Side-chain swaps in a minibinder against an Xcc1710-like domain

The starting design was a 74-residue helical minibinder that laid its first two helices across a helix and the neighbouring strands of its target, an Xcc1710-like domain-containing protein from a Pseudomonadota bacterium. All structures and binding effects here were computed, and none was measured.

Target sequence: MKLHEHIQRHMNLVSRYGPAGIEVNGMNHARPLILAPGFIHADWIAGPEQLTPESLAPLWPLDPRVVLVGATGVAVAGLKSLRSFLATRQVALEVMDLGAACRTYNVLAQEERQVVALLFPS

Starting binder: PPRTPEELAADAEMRERWQEILNPPPGVDEADVMEDFKEAVRLLAAFAEADSEEERAEIRRRMLEVYERYKAKQ

In silico complex, binder last:
Amino acid sequence: MKLHEHIQRHMNLVSRYGPAGIEVNGMNHARPLILAPGFIHADWIAGPEQLTPESLAPLWPLDPRVVLVGATGVAVAGLKSLRSFLATRQVALEVMDLGAACRTYNVLAQEERQVVALLFPS
Amino acid sequence: PPRTPEELAADAEMRERWQEILNPPPGVDEADVMEDFKEAVRLLAAFAEADSEEERAEIRRRMLEVYERYKAKQ
Repeated sequence: MKLHEHIQRHMNLVSRYGPAGIEVNGMNHARPLILAPGFIHADWIAGPEQLTPESLAPLWPLDPRVVLVGATGVAVAGLKSLRSFLATRQVALEVMDLGAACRTYNVLAQEERQVVALLFPS
Repeated sequence: PPRTPEELAADAEMRERWQEILNPPPGVDEADVMEDFKEAVRLLAAFAEADSEEERAEIRRRMLEVYERYKAKQ
């Protein structure tokens, strides 16, 4: 019954992705965003070249076990170093194109996993 | 303890299989591979939570099984 799901759900899910951006909660996001089931940060960074350990500060209250990086056709700076940094915090980093990240995020979020997605619209 | 080069290479090979399952080439029927996709995602989550090389090796083995089923549908 949809009513039960609607009343209990306060979960961010990706409903659409493409060249124009990433749609969550009826809003399109054309800039990089941090996405978690209970948190969204759309005023994060201007582009993938600005991804640094310092830019990840909003993640730590979310207590992620896995971080997904979703980007298609753009270079994301420092991924090897970022993977090493996250590993010191016992956080896995998995890198994939944007569509795969959105679909993977939705599965994990719906299974109530501690996932955070770093999504880079192209 | 630090991860060995052999363990990291095995992880990389598994990630290549994940990447293909998570982003199938054009022409793959999504309905046919939907369960393979979900299983690969669950293994990704389990791998992130693994605390030992024994657990990681088992997850790599399971990922290969999922990958082979996925490839058989092409």

On the binder's first helix, Arg15 and Trp18 met target Glu94, while Gln19 and Leu22 rested on target Met96. In the following loop, Asn23 hydrogen-bonded to target Asp97. The second helix set Val41 against target Thr104, Val107 and Leu108, and paired Arg42 and Glu49 with target Glu111 and Arg113, respectively. Every swap below was made in the binder, and each variant was compared with the working design, meaning the best one up to that point.

When p.Arg15Tyr and p.Asn23Glu were introduced, predicted binding weakened. Tyr15 still touched and hydrogen-bonded to target Glu94 but could not form arginine's salt bridge. Glu23 replaced a hydrogen bond to target Asp97 with a negative charge beside that acid. Either change could have been responsible.

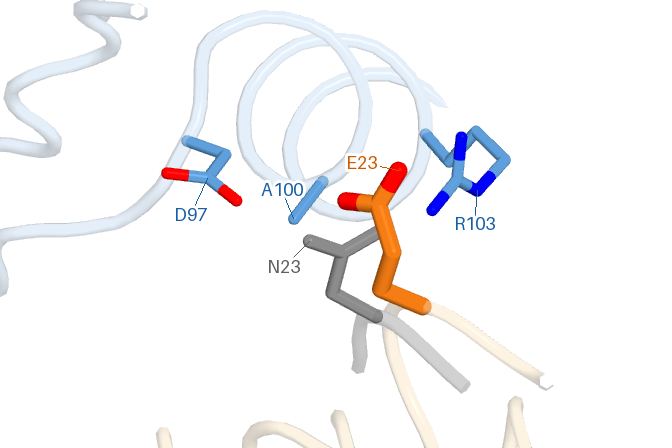
The p.Asn23Glu swap, with the old side chain gray, the new one orange, and target Asp97, Ala100 and Arg103 blue. In every panel, a dashed line is a polar contact in that particular model; some don't hold up in repeat predictions, and the text doesn't count them.

The binder bearing p.Arg42Lys was predicted to engage the target about as tightly as the working design. Lysine kept both the packing and the salt bridge with target Glu111, suggesting that either long, positive side chain could serve. Arg42 stayed.

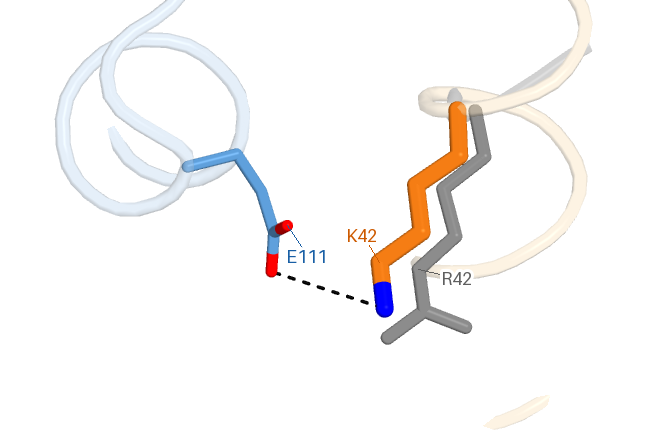
The p.Arg42Lys swap beside target Glu111.

With p.Trp18Phe and p.Leu22Met introduced, the computed affinity rose. The smaller ring at position 18 left target Glu94 for Met96 and Thr104, while residue 22 moved from Met96 onto Ala100 and Arg103, keeping its backbone hydrogen bond to that arginine. Binder Gln19 and Asn23 gained hydrogen bonds to the target backbone at Asp97 and Ala100, and binder Pro24 settled against Arg103. Binder Phe37 lost touch with target Val107, and Glu49 lost its bridge to target Arg113. The first helix seemed to seat better, though neither swap could be credited alone. Both were carried forward.

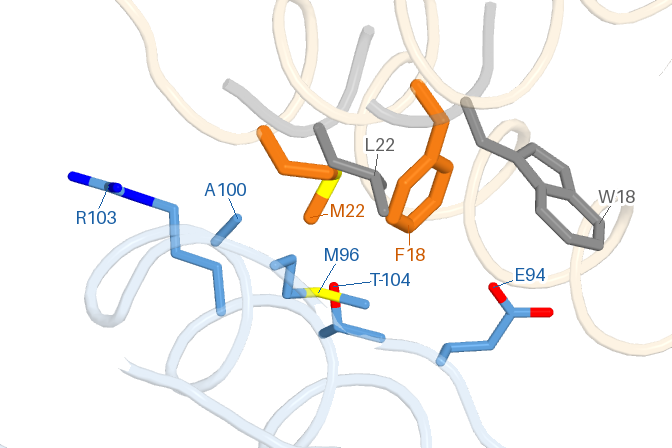
The p.Trp18Phe and p.Leu22Met swaps with target Glu94, Met96, Ala100, Arg103 and Thr104.

Per the model, binding after p.Val28Ile moved neither up nor down to any real extent. Neither side chain made lasting contact with the target from this loop position. Binder Lys38 slipped off target Val107 at no evident cost, and Val28 was retained.

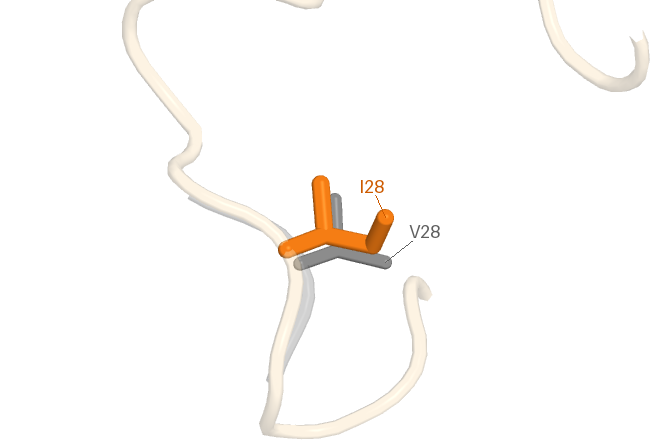
The p.Val28Ile swap, with no target residue near enough to draw.

When p.Asn23Tyr and p.Glu30Trp went in, predicted binding weakened sharply. Tyr23 kept the hydrogen bonds to target Asp97 and Ala100 and added packing, but binder Gln19 lost its bond to the Asp97 backbone, and Met22 and Pro24 no longer leaned on target Arg103. Trp30, on the second helix, gave up a salt bridge to that same arginine. Added bulk and lost charge were both plausible causes.

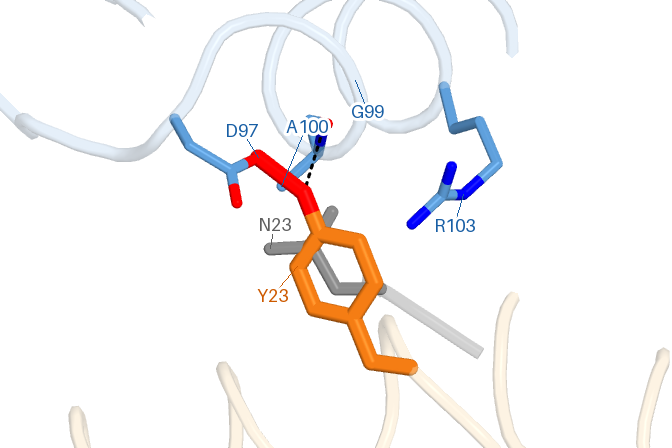
The p.Asn23Tyr swap near target Asp97, Gly99, Ala100 and Arg103.

The variant bearing p.Met22Gln and p.Glu49Asp was modelled as binding far less tightly than the working design. Gln22 kept its backbone hydrogen bond to target Arg103 but stopped packing against it, as did binder Pro24, and Asn23 lost its bond to target Ala100. Asp49 bridged to target Arg113 as well as the existing partner, Arg65. That extra pairing did not rescue the variant, hinting that methionine's nonpolar fit mattered more.

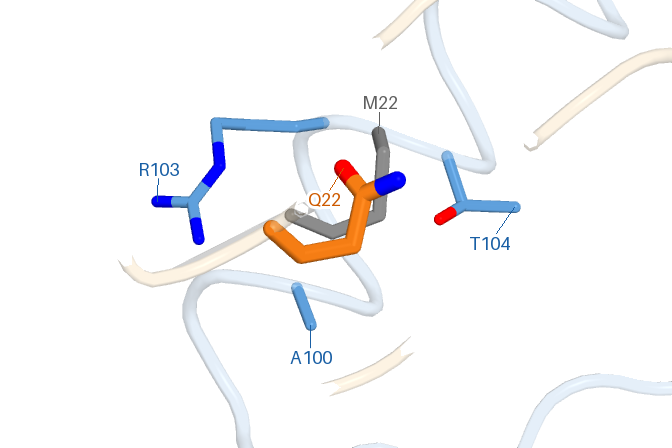
The p.Met22Gln swap with target Ala100, Arg103 and Thr104.

With p.Val41Gln and p.Leu44Asn introduced, predicted affinity fell steeply. Val41 had covered target Thr104, Val107 and Leu108, and Leu44 had lain against Glu94. The variant could not be placed reliably on the target, so its contacts were unknown. Burying polar amides in place of hydrocarbon was probably too costly.

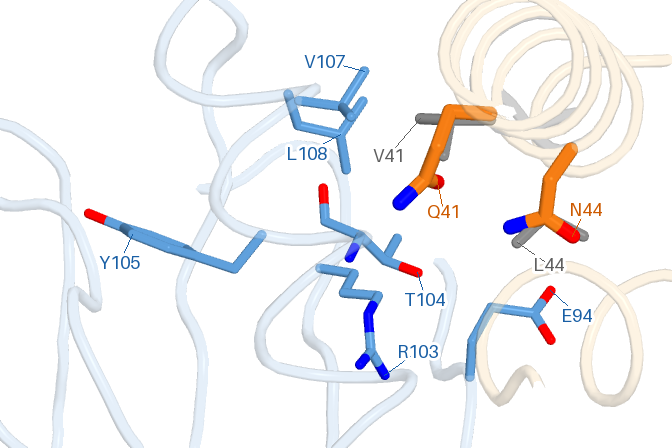
The p.Val41Gln and p.Leu44Asn swaps, laid onto the earlier design's pose, near target Glu94, Thr104, Val107 and Leu108.

Modelled binding after p.Asn23His and p.Arg42Lys moved far downward. His23 held target Asp97 but lost the bond to the Ala100 backbone. As with tyrosine, binder Gln19 lost its bond to Asp97, and Met22 and Pro24 their packing against target Arg103, despite new contacts at binder Ala48 and Glu49. Lys42 still paired with target Glu111 and had been neutral alone, which pointed to histidine.

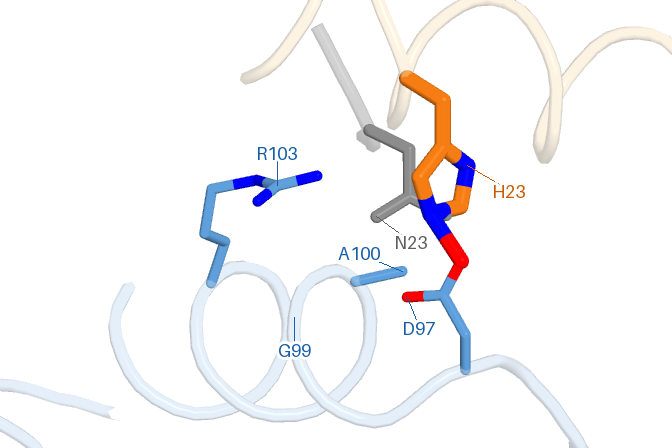
The p.Asn23His swap beside target Asp97, Gly99, Ala100 and Arg103.

Once p.Met22Val and p.Leu44Phe were introduced, computed binding weakened greatly. The short, branched valine only grazed target Ala100, Arg103 and Thr104. Binder Phe18 left Thr104, Asn23 lost its bond to Ala100, and Gln19 switched from the target backbone at Asp97 to Val95. Phe44 reached target Met96 in addition to Glu94, but the first helix appeared to have shifted out of its seat.

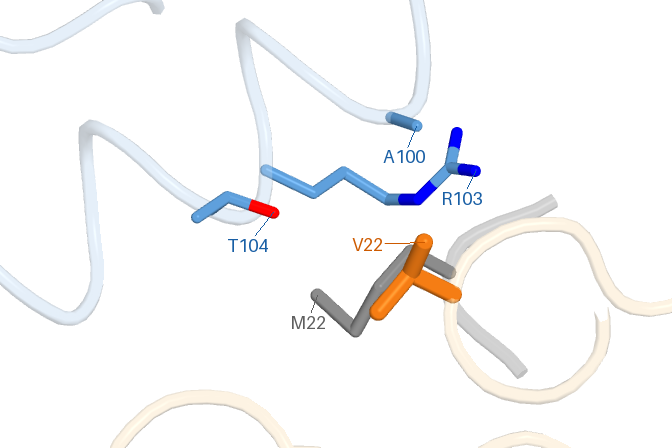
The p.Met22Val swap with target Ala100, Arg103 and Thr104.

The binder bearing p.Asn23Trp and p.Leu44Phe was expected to hold the target much less tightly. Trp23 lay on target Asp97 and Gly99 without asparagine's hydrogen bonds. Phe44 again reached target Met96, and binder Glu49 lost its bridge to target Arg65. More aromatic surface apparently could not stand in for these polar links.

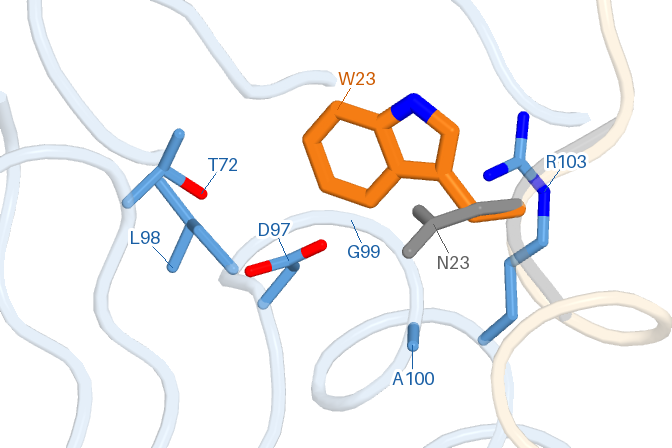
The p.Asn23Trp swap among target residues including Asp97, Gly99 and Ala100.

With p.Gln19Arg and p.Leu44Phe introduced, modelled affinity fell. Arg19 stayed on target Met96 but dropped the hydrogen bond to the Asp97 backbone, and binder Asn23 lost its bond to target Ala100. Phe44 added Met96 packing as before. It was never tested alone, so its share in these declines remained unclear.

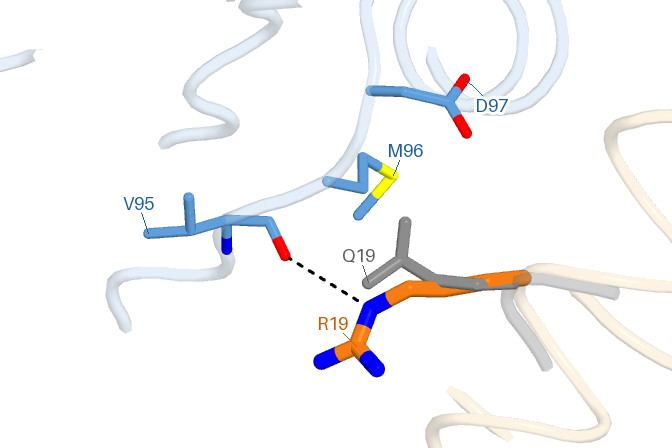
The p.Gln19Arg swap alongside target Val95, Met96 and Asp97.

Per the model, binding after p.Ala45Leu and p.Ala72Arg moved upward. Ala45, on the second helix, had scarcely reached target Leu108 and Arg113, whereas leucine packed against both and against Val66. Binder Lys38 and Arg42 lost packing with target Val107 and Glu111. Position 72, on the third helix, had no stable target contact before or after, so filling the space at 45 was the likelier, though unisolated, cause. Both swaps joined the working design.

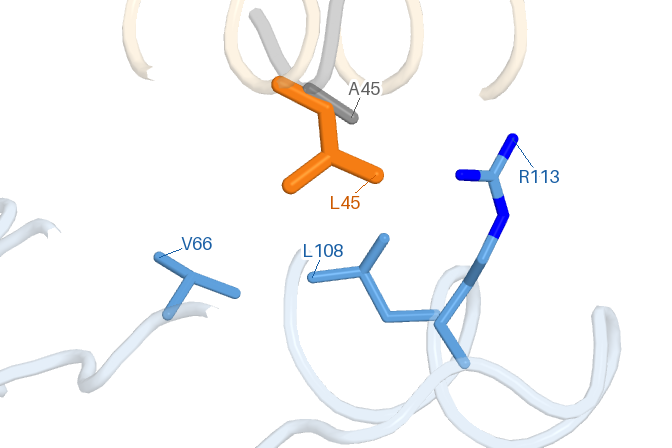
The p.Ala45Leu swap with target Val66, Leu108 and Arg113.

When p.Pro24Val and p.Leu44Val were introduced, predicted binding became much weaker. Val24 hardly met target Arg103, where proline had rested, and binder Arg15 came close to the similarly charged target Arg83. Val44 still touched target Glu94. Losing proline may have loosened the loop, and valine generally suits a helix less well than leucine.

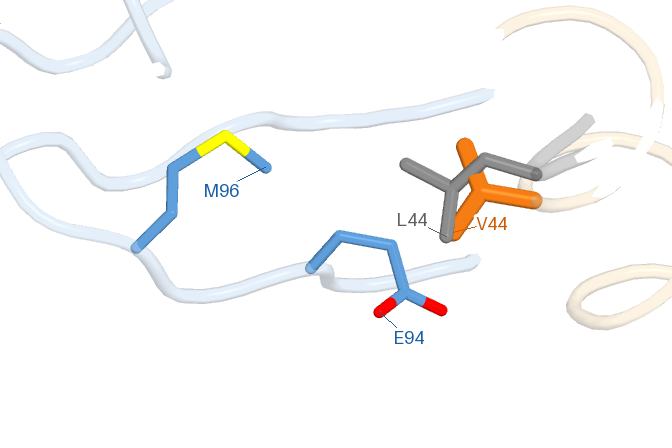
The p.Leu44Val swap near target Glu94 and Met96.

The variant bearing p.Gln19Lys and p.Arg42Gln engaged the target less tightly in the prediction. Lys19 kept only target Met96, losing Asp97, and binder Asn23 again lost its bond to target Ala100. This echoed Arg19 and suggested that glutamine's amide suited the exposed backbone better than a positive tip. Gln42 also traded the salt bridge with target Glu111 for hydrogen bonds to Glu111 and Arg113.

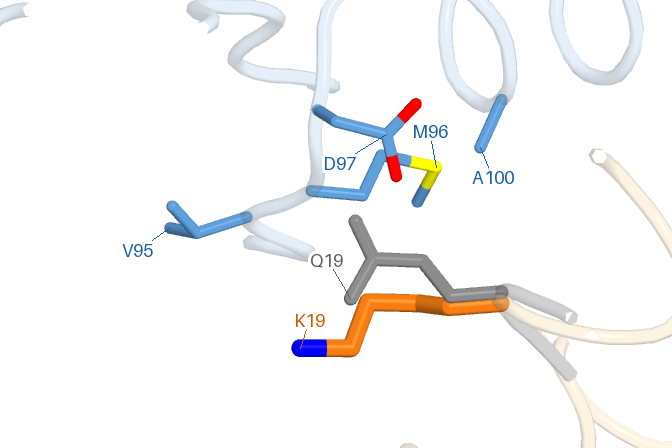
The p.Gln19Lys swap with target Val95, Met96, Asp97 and Ala100.

With p.Ala48Leu introduced, the computed affinity rose. Alanine had only skimmed target Ala92 and Glu94, while leucine reached from the second helix to lie against both strand residues. Binder Leu45 lost contact with target Val66, but the new packing apparently outweighed that. Here the gain belonged to a single swap, and it was kept.

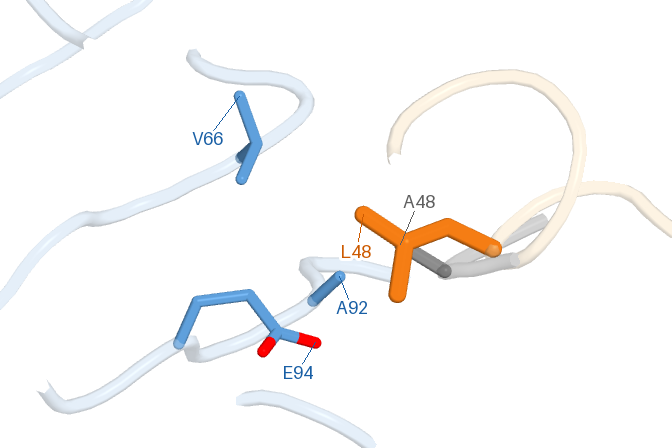
The p.Ala48Leu swap with target Val66, Ala92 and Glu94.

Modelled binding after p.Phe37Glu and p.Arg42Val moved sharply downward. Glu37 stayed against target Arg103 and added a salt bridge, but Val42 lost target Glu111 entirely. Binder Phe18 and Met22 lost packing with target Thr104 and Arg103, and Gln19 shifted its bond to target Val95, while binder Leu48 and Glu49 picked up target Val66 and Arg113. The pattern suggested a repositioning at the first helix's expense.

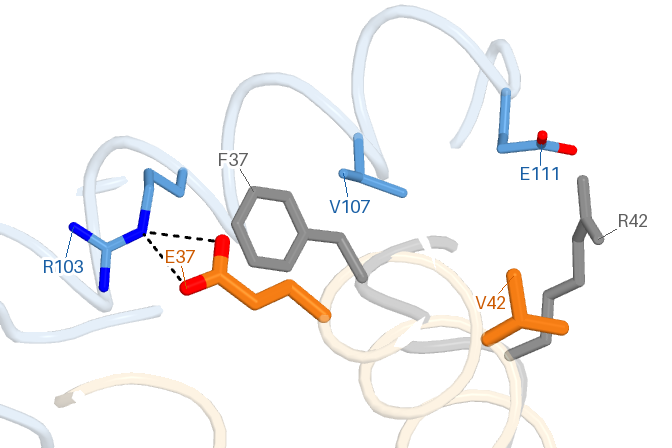
The p.Phe37Glu and p.Arg42Val swaps with target Arg103, Val107 and Glu111.

When p.Arg15Lys and p.Glu30Val went in, predicted binding weakened. Lys15 preserved the salt bridge to target Glu94, whereas Val30 lost both packing and charge pairing with target Arg103. That made position 30 the more likely source of the decline.

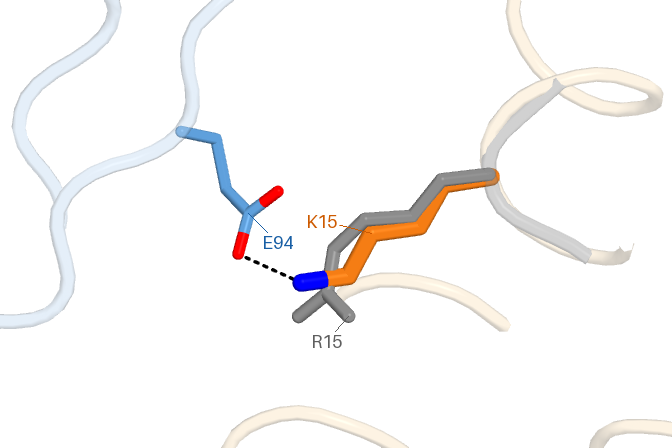
The p.Arg15Lys swap beside target Glu94.

The binder bearing p.Asn23His and p.Arg42Met was predicted to engage far less tightly than the working design. Histidine again kept target Asp97 and lost Ala100, and binder Glu30 stopped packing against target Arg103. Uncharged Met42 merely brushed target Glu111 and Arg113, so both swaps removed a polar link that probably mattered.

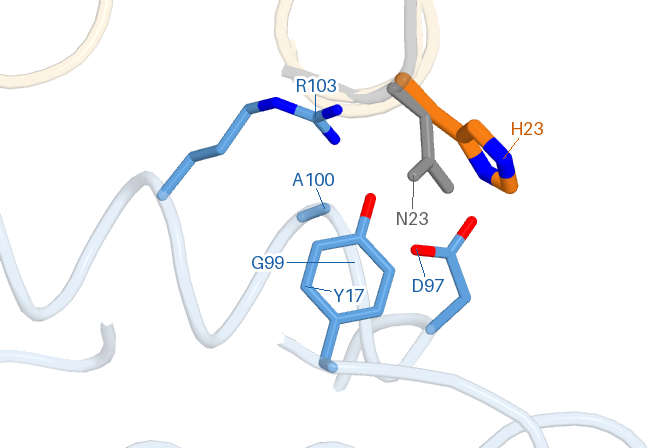
The p.Asn23His swap with target Tyr17, Asp97, Gly99, Ala100 and Arg103.

The best design overall carried p.Trp18Phe, p.Leu22Met, p.Ala45Leu, p.Ala48Leu and p.Ala72Arg. It was predicted to bind far better than the start, with a confidently modelled interface.

Final binder: PPRTPEELAADAEMRERFQEIMNPPPGVDEADVMEDFKEAVRLLLAFLEADSEEERAEIRRRMLEVYERYKRKQ

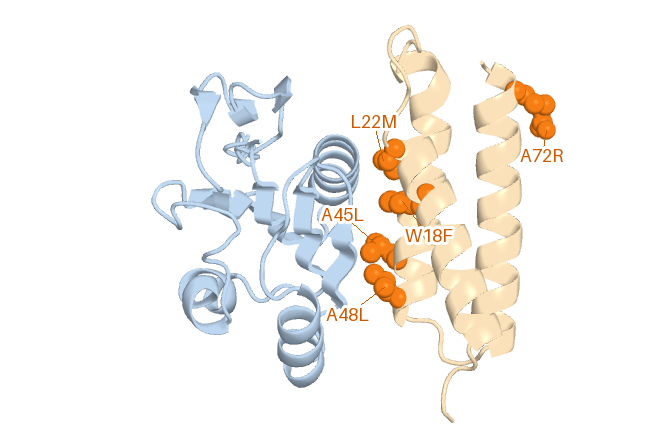
The whole final complex, with the target pale blue, the binder pale orange, and side chains that differ from the start as orange spheres.

For this target, the predictions favored well-fitted nonpolar side chains on both contacting helices. On the first, that meant Phe18 against target Met96 and Thr104, and a long, flexible Met22 against Ala100 and Arg103. On the second, it meant Val41 over target Thr104, Val107 and Leu108, with leucines at 44, 45 and 48 covering target Glu94, Leu108, Arg113 and Ala92. Alanines that fell just short of the surface were profitable places to grow.

They also favored the amides Gln19 and Asn23, bonded to the target backbone at Asp97 and Ala100, and binder Pro24, Glu30 and Phe37 gathered around target Arg103. Positive side chains at binder positions 15 and 42 matched target Glu94 and Glu111, and an acid at 49 matched target Arg65.

The warnings came from paired swaps and were therefore less certain. Predicted binding suffered in variants with an acid or a ring at binder position 23, a positive charge at 19, a polar or short residue at 22, amides at 41 and 44, or no charge at 30 or 42. A new salt bridge or a larger ring did not pay off when the contacts around target Asp97, Ala100 and Arg103 came undone.